# A minibinder at the loops of GldH

An arginine projects from a loop of GldH, a gliding motility-associated lipoprotein from Prevotella, next to a patch of isoleucine, proline and tyrosine side chains. A 92-residue minibinder was modelled against this site, and its variants were ranked in turn. Structures and outcomes alike are computer predictions, with nothing measured at the bench.

Target: MLILMAAQLVLTGCSRQTVYSHYENIGTEGWERRDSVAYVVPVRKGGTFEEEVGIRSTRIYPYMNIALIVSQEAQPSGAHRQDTVYMNLTDEKGHGEGEGVSYRQLTAPVSRIQLQDGDTLRVSIRHYMHRENLPGIKDVGFSMTRADEG

Starting binder: SAFNNFGPGNQPLVAAYYMEVLAEMKAEWPGTDPAIYERFEATIRRLKGVQEILEGLEDDDPLAEFYRERYRELLDQIFGFAIEIEQENANQ

Folding the sequences together gives this model.
Amino acid sequence: MLILMAAQLVLTGCSRQTVYSHYENIGTEGWERRDSVAYVVPVRKGGTFEEEVGIRSTRIYPYMNIALIVSQEAQPSGAHRQDTVYMNLTDEKGHGEGEGVSYRQLTAPVSRIQLQDGDTLRVSIRHYMHRENLPGIKDVGFSMTRADEG
Amino acid sequence: SAFNNFGPGNQPLVAAYYMEVLAEMKAEWPGTDPAIYERFEATIRRLKGVQEILEGLEDDDPLAEFYRERYRELLDQIFGFAIEIEQENANQ
């Protein structure tokens, strides 16, 4: 019993060094294309980071997939980039990938970024769908993990 | 076909999916005004018609974008019905 708990802690305690993870709610009236979701990530120790976006969607989301634009700028180092991310949210029959019935949650890689000690990374995410107001997105997440040297 | 090329990341769900959503909502909220459900269903049938037109066109057919835009308009109407039903039942 205690040995199994200790083994579980060791297995779950092996880090990829997640330095930031946050999901921001989208209002029930929809996500306007011009409205970016913003994230501010203070970076104490620099290095190379792997970045992901996440989406939780509902049954009223109208598409099999989603297009996002992720813009990033770090100060004071001046690192910056913009990426277009495409995610498949449902299978070929229109059913979600996630478990449960309330929300589907999926993640996708964005990029790797090099940041310096003391940088603050400002990230913004907006949808890049044809329609202006996008319904059916519960929240949008950004996460950043120190890269493995593997 | 023109139905499979709404643009990267913009592939819509098909009319059959919305018939399933309609059935789920009717079961969940049978007290909702049946006229709303009737209009929802009629709009899904129109969506199916446009879907079939697009499935019969090449991606670069001169009419493809016209029918893609019609499909988007019908999806907007469908979302309007779904949101109205959910909001009406959240206030009970």

In the starting model, the binder's N-terminal loop ran along target Pro62 to Asn65, helix 1 faced target Arg59, and helix 3 covered target Ile60 and Pro135. Each design was compared with the baseline, the best sequence up to that point.

## Helix 1 and the N-terminal loop

Y18F, in helix 1, produced a large predicted loss. Binder Tyr18 had only grazed target Tyr61 and Pro62, yet without its hydroxyl the binder could not be placed reliably. Such light contacts do not explain the result.

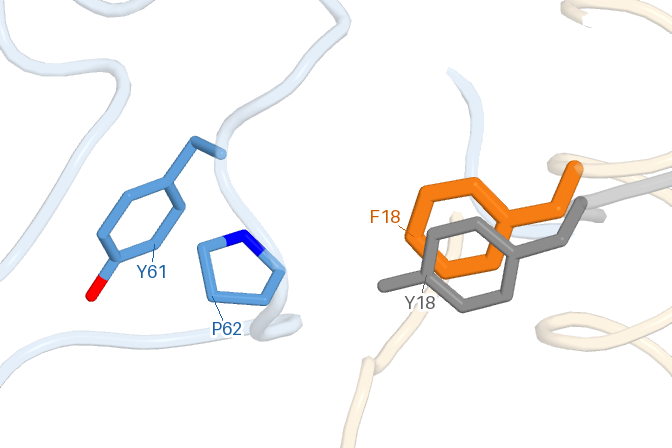
Y18F overlaid on the earlier pose near target Tyr61 and Pro62, with the old side chain gray, the new one orange and target residues blue. Dashes in these pictures mark polar contacts in a single prediction; the text counts only contacts that most of the models share.

G9F, in the binder's loop, ranked lower. Gly9 had lain lightly against target Asn65, Ile66, Ala67, Tyr86 and Met129, and the mutant had no convincing bound arrangement. There may have been too little room for a ring, or the loop may have needed glycine's backbone freedom.

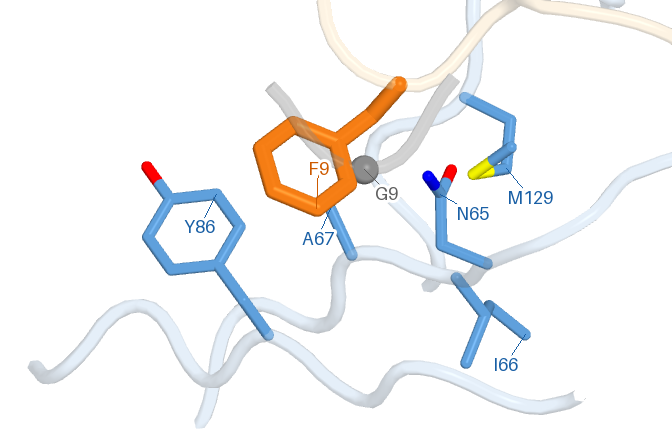
G9F with target Asn65, Ile66, Ala67, Tyr86 and Met129.

The predicted effect of E24K was negative. Glu24 on helix 1 had formed a salt bridge with target Arg59, and with lysine the docking became uncertain. Losing the acid opposite that arginine is the likely cause, perhaps compounded by repulsion.

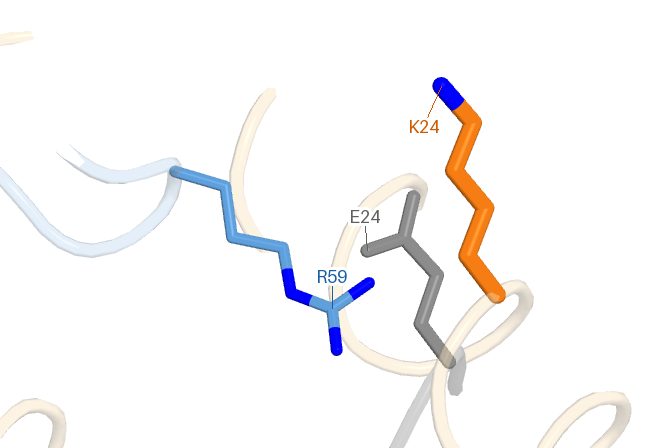
E24K beside target Arg59.

## Helix 3 and the loop's backbone pairing

R72S was predicted to be tolerated, with essentially no change in rank. Arg72 on helix 3 had rested against target His130 and hydrogen-bonded to it, whereas serine made no lasting contact. That interaction appeared dispensable, but the baseline kept arginine.

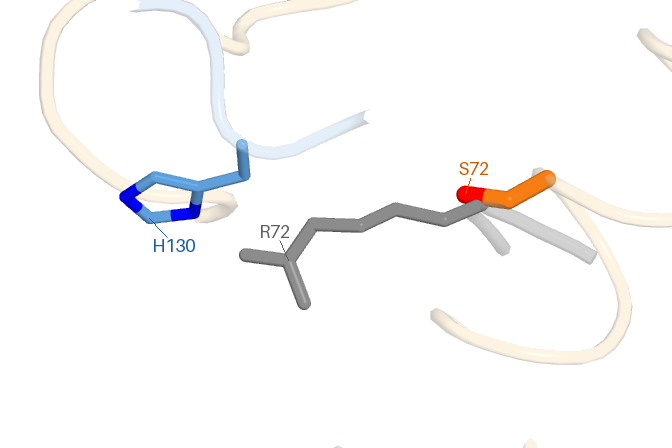
R72S beside target His130.

Q11G brought a predicted loss. Binder Gln11 had leaned on target Met64 while its backbone hydrogen-bonded to Met64 and Asn65; the mutant gave no dependable pose. Glycine can make the same backbone bonds, so lost packing or a floppier loop seems the better explanation.

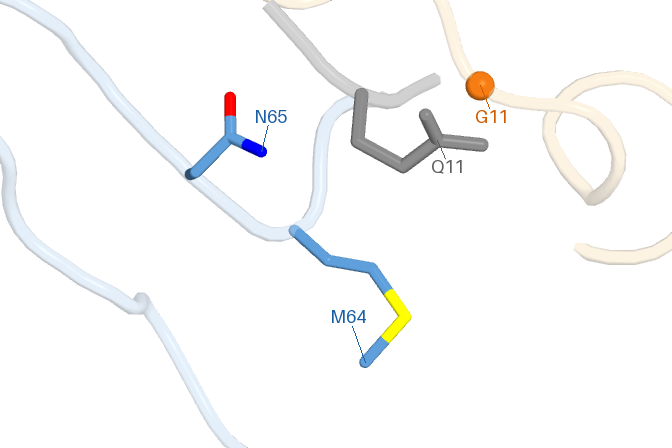
Q11G with target Met64 and Asn65.

D76T/F79K ranked far lower. On helix 3, Asp76 had paired with target Arg131, and Phe79 had covered target Ile60 and Pro135. The mutations removed an acid and put a charge opposite a nonpolar patch, leaving no trustworthy complex. Either could have been responsible.

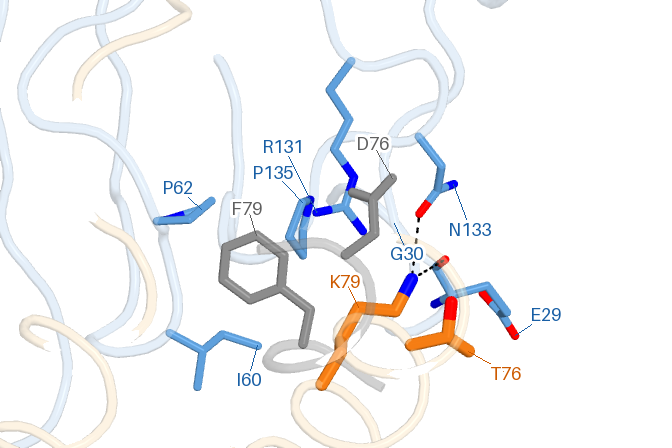
D76T/F79K with target residues including Ile60, Pro62, Arg131 and Pro135.

## Loop and helix 1 positions together

G9A/E24L was predicted to be damaging, and the binder's placement was doubtful. Alanine added a methyl where binder Gly9 had approached the target strand around Asn65, while leucine could not replace the salt bridge to target Arg59. Both readings fit the earlier single mutations, though their shares cannot be separated.

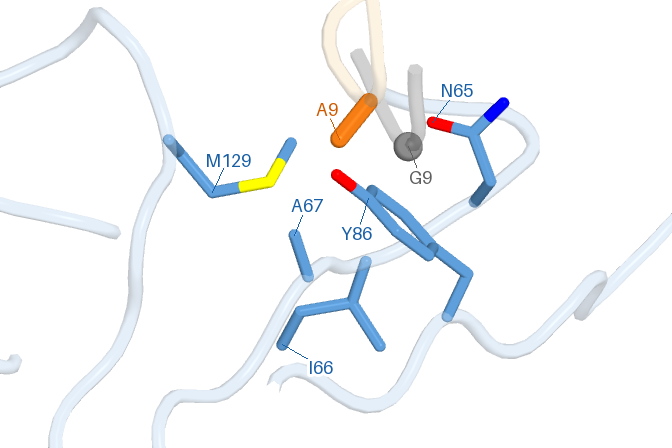
G9A with target Asn65, Ile66, Ala67, Tyr86 and Met129.

For Q11T/Y18S the predicted loss was large. Threonine introduced branching next to the backbone that had paired with target Met64, and serine removed the ring near target Tyr61 and Pro62. No reliable pose emerged, and neither mutation was tested alone.

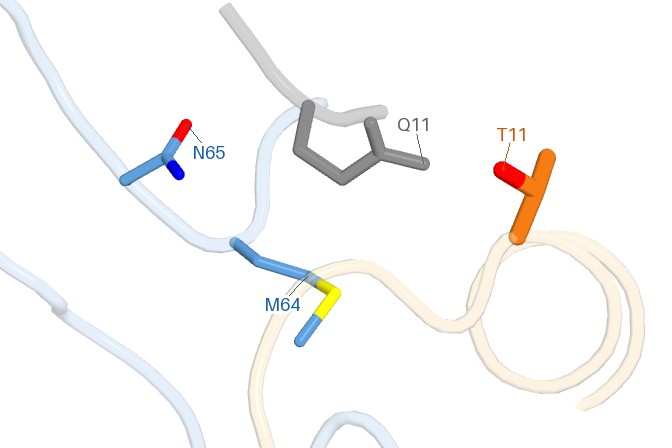
Q11T overlaid on the earlier pose, with target Met64 and Asn65.

## The nonpolar patch and its neighboring strand

I83L left the ranking about where it was and was not carried forward. Ile83 on helix 3 had sat against target Ile60, while leucine merely brushed target Thr28. This particular contact with Ile60 seemed to contribute little.

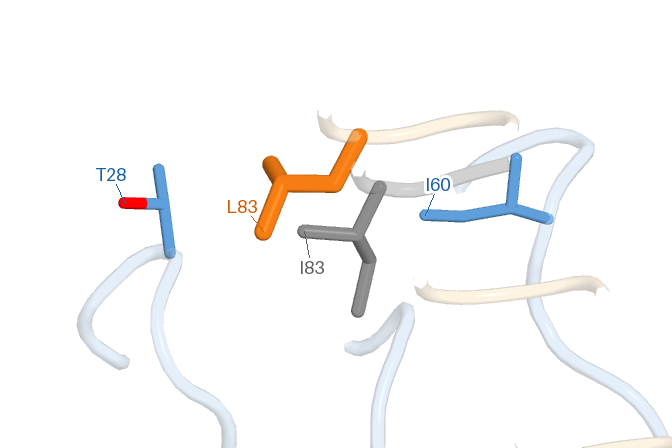
I83L with target Thr28 and Ile60.

G9Q ranked lower than the baseline, which was still the starting sequence. Glycine's glancing contacts with the target strand gave way to an uncertain pose. Since aromatic and polar replacements both lost ground, size or backbone geometry probably mattered more here than polarity.

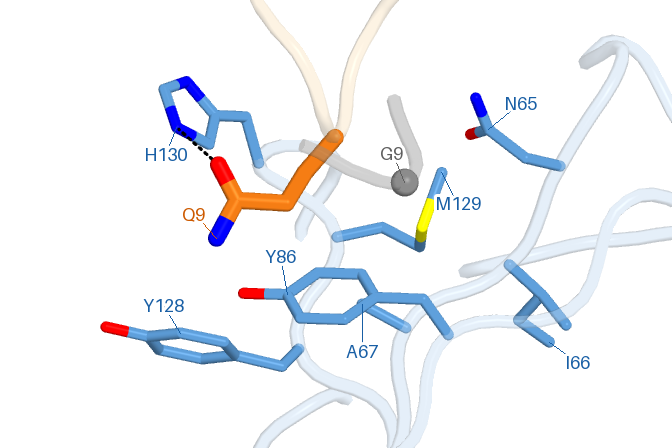
G9Q with target residues including Asn65, Ala67, Tyr86 and Met129.

L13M gave a predicted gain and became the baseline. Like leucine, methionine in this binder loop made a backbone hydrogen bond to target Pro62 and nestled against Pro62, Tyr63 and Met64. It also reached target Thr90 and Gly94, suggesting that a longer, unbranched chain filled the space between target loops better. Elsewhere, binder Glu20 gained a hydrogen bond to target His95.

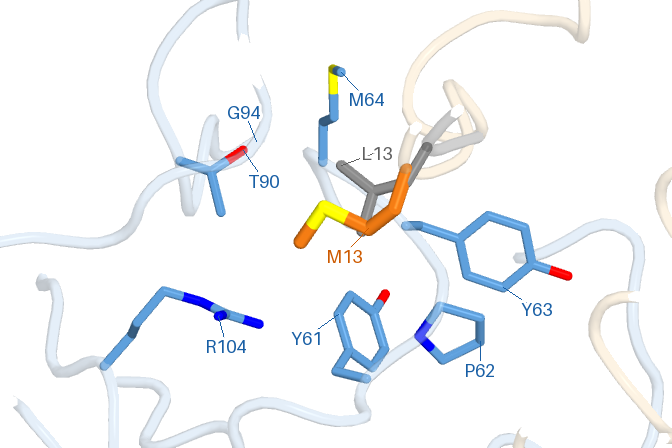
L13M with target residues including Pro62, Tyr63, Met64, Thr90 and Gly94.

The predicted effect of F79M was positive, and it joined L13M in the baseline. Methionine preserved helix 3's contacts with target Ile60 and Pro135 and added Pro62. A flexible nonpolar chain may have followed this surface more closely than a rigid ring.

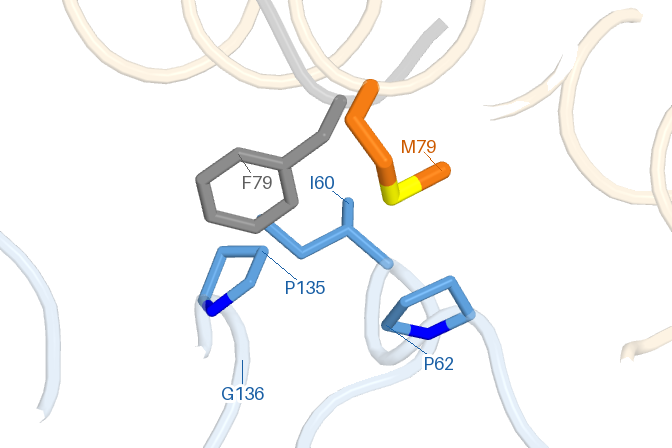
F79M with target Ile60, Pro62, Pro135 and Gly136.

## The helices facing His95 and Pro62

E20R made no appreciable difference to the ranking, so binder Glu20 stayed. Arginine retained a hydrogen bond to target His95 and added one to the backbone of Gly94. This helix 1 position apparently accepted either charge, and the extra bond brought no predicted benefit.

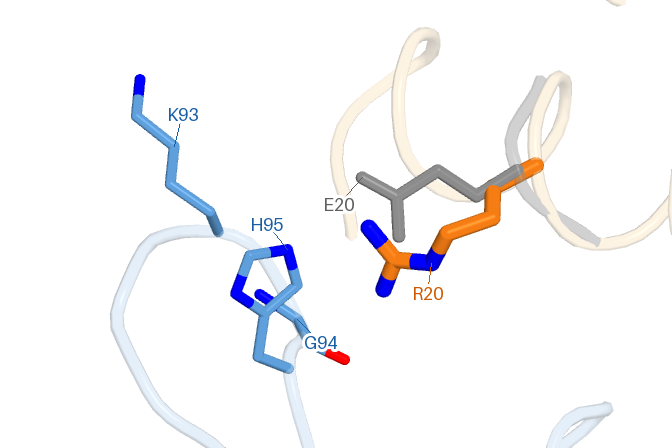
E20R with target Lys93, Gly94 and His95.

Y18F/M79V ranked higher, and both mutations entered the baseline. Binder Tyr18 had skimmed target Arg59 through Pro62, whereas Phe18 settled against Pro62. Binder Val79 kept target Pro62 and Pro135 but gave up Ile60.

Y18F alone had been strongly damaging in the starting sequence, so its predicted effect may depend on its neighbors. Perhaps the smaller residue at 79, or the presence of Met13, let the ring sit differently. Because M79V was never tested alone, neither mutation can take the credit.

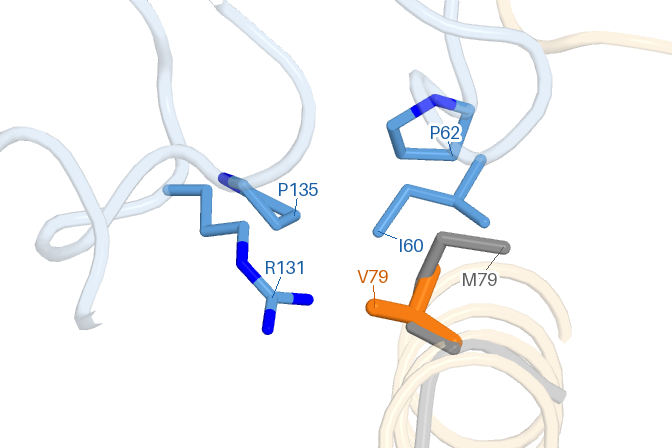
M79V with target Ile60, Pro62, Arg131 and Pro135.

## Polar side chains facing the target backbone

N10M had a strongly negative predicted effect. In the binder's loop, Asn10 had lain against target Met129, hydrogen-bonded to the His130 backbone and used its own backbone to bond with target Asn65. Methionine made only a faint contact with target Tyr63, and binder Tyr17 lost a hydrogen bond to target Arg104. The short amide probably helped hold the loop in register, with consequences beyond its own position.

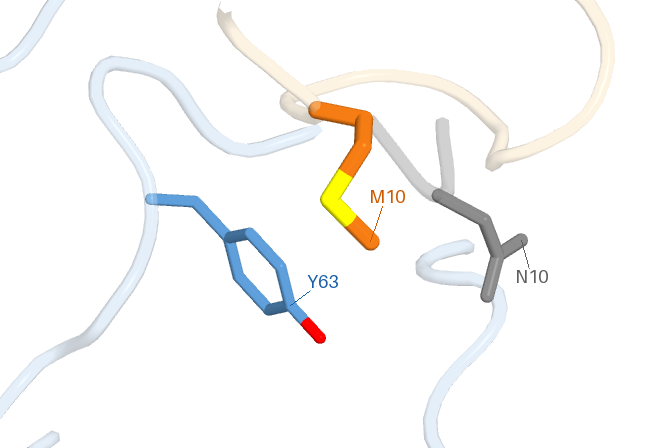
N10M near target Tyr63, with the old binder overlaid on the new pose.

Y17F ranked far lower. Tyr17 on helix 1 had hydrogen-bonded to target Arg104 and the Arg59 backbone while resting on Gly94. Phenylalanine kept the ring but yielded no credible complex, which suggests that the hydroxyl was an anchor.

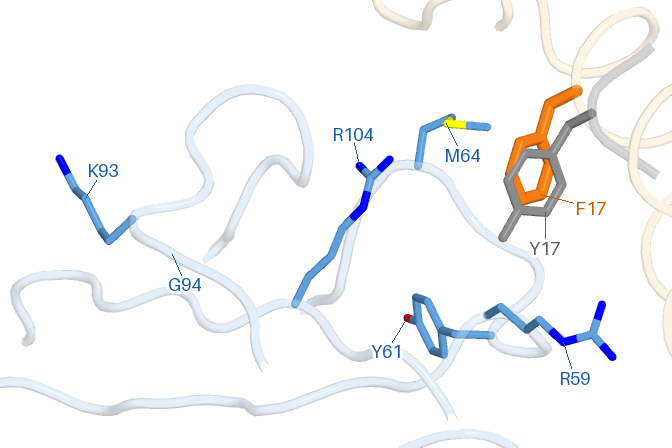
Y17F with target residues including Arg59, Gly94 and Arg104.

## The assembled interface

The best design was L13M/Y18F/F79V relative to the start. It ranked far higher than the starting binder, and its interface was predicted with confidence.

Final binder: SAFNNFGPGNQPMVAAYFMEVLAEMKAEWPGTDPAIYERFEATIRRLKGVQEILEGLEDDDPLAEFYRERYRELLDQIVGFAIEIEQENANQ

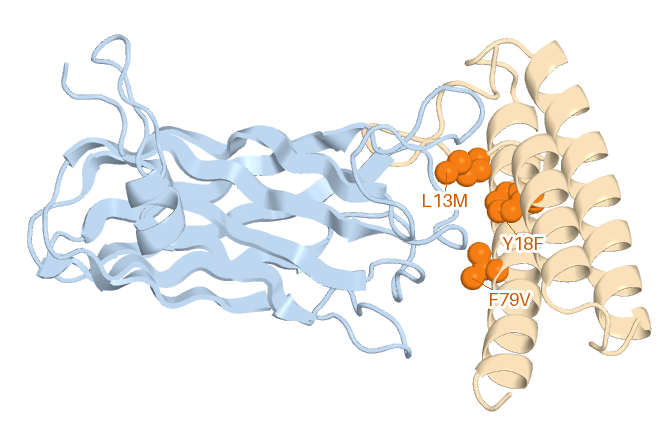
The final complex, with the target pale blue, the binder pale orange and side chains that differ from the start as orange spheres.

The predictions favored a binder loop whose backbone paired with target Pro62, Met64 and Asn65, carrying glycine at 9, asparagine at 10, glutamine at 11 and a long, flexible methionine at 13. On helix 1 they favored the Tyr17 hydroxyl and an acid at 24 facing target Arg59, which also formed salt bridges with binder Glu28 and Glu86 in the final model. Around target Pro62 and Pro135, they favored nonpolar packing, best supplied by binder Phe18 and Val79 in combination.

Binder positions 20, 72 and 83 tolerated the replacements tried. The models argued against adding a side chain at 9, stripping the one at 11, removing the polar groups at 10 or 17, or reversing the charge at 24. They also disfavored the D76T/F79K and Q11T/Y18S pairs, and Phe18 on its own in the starting sequence.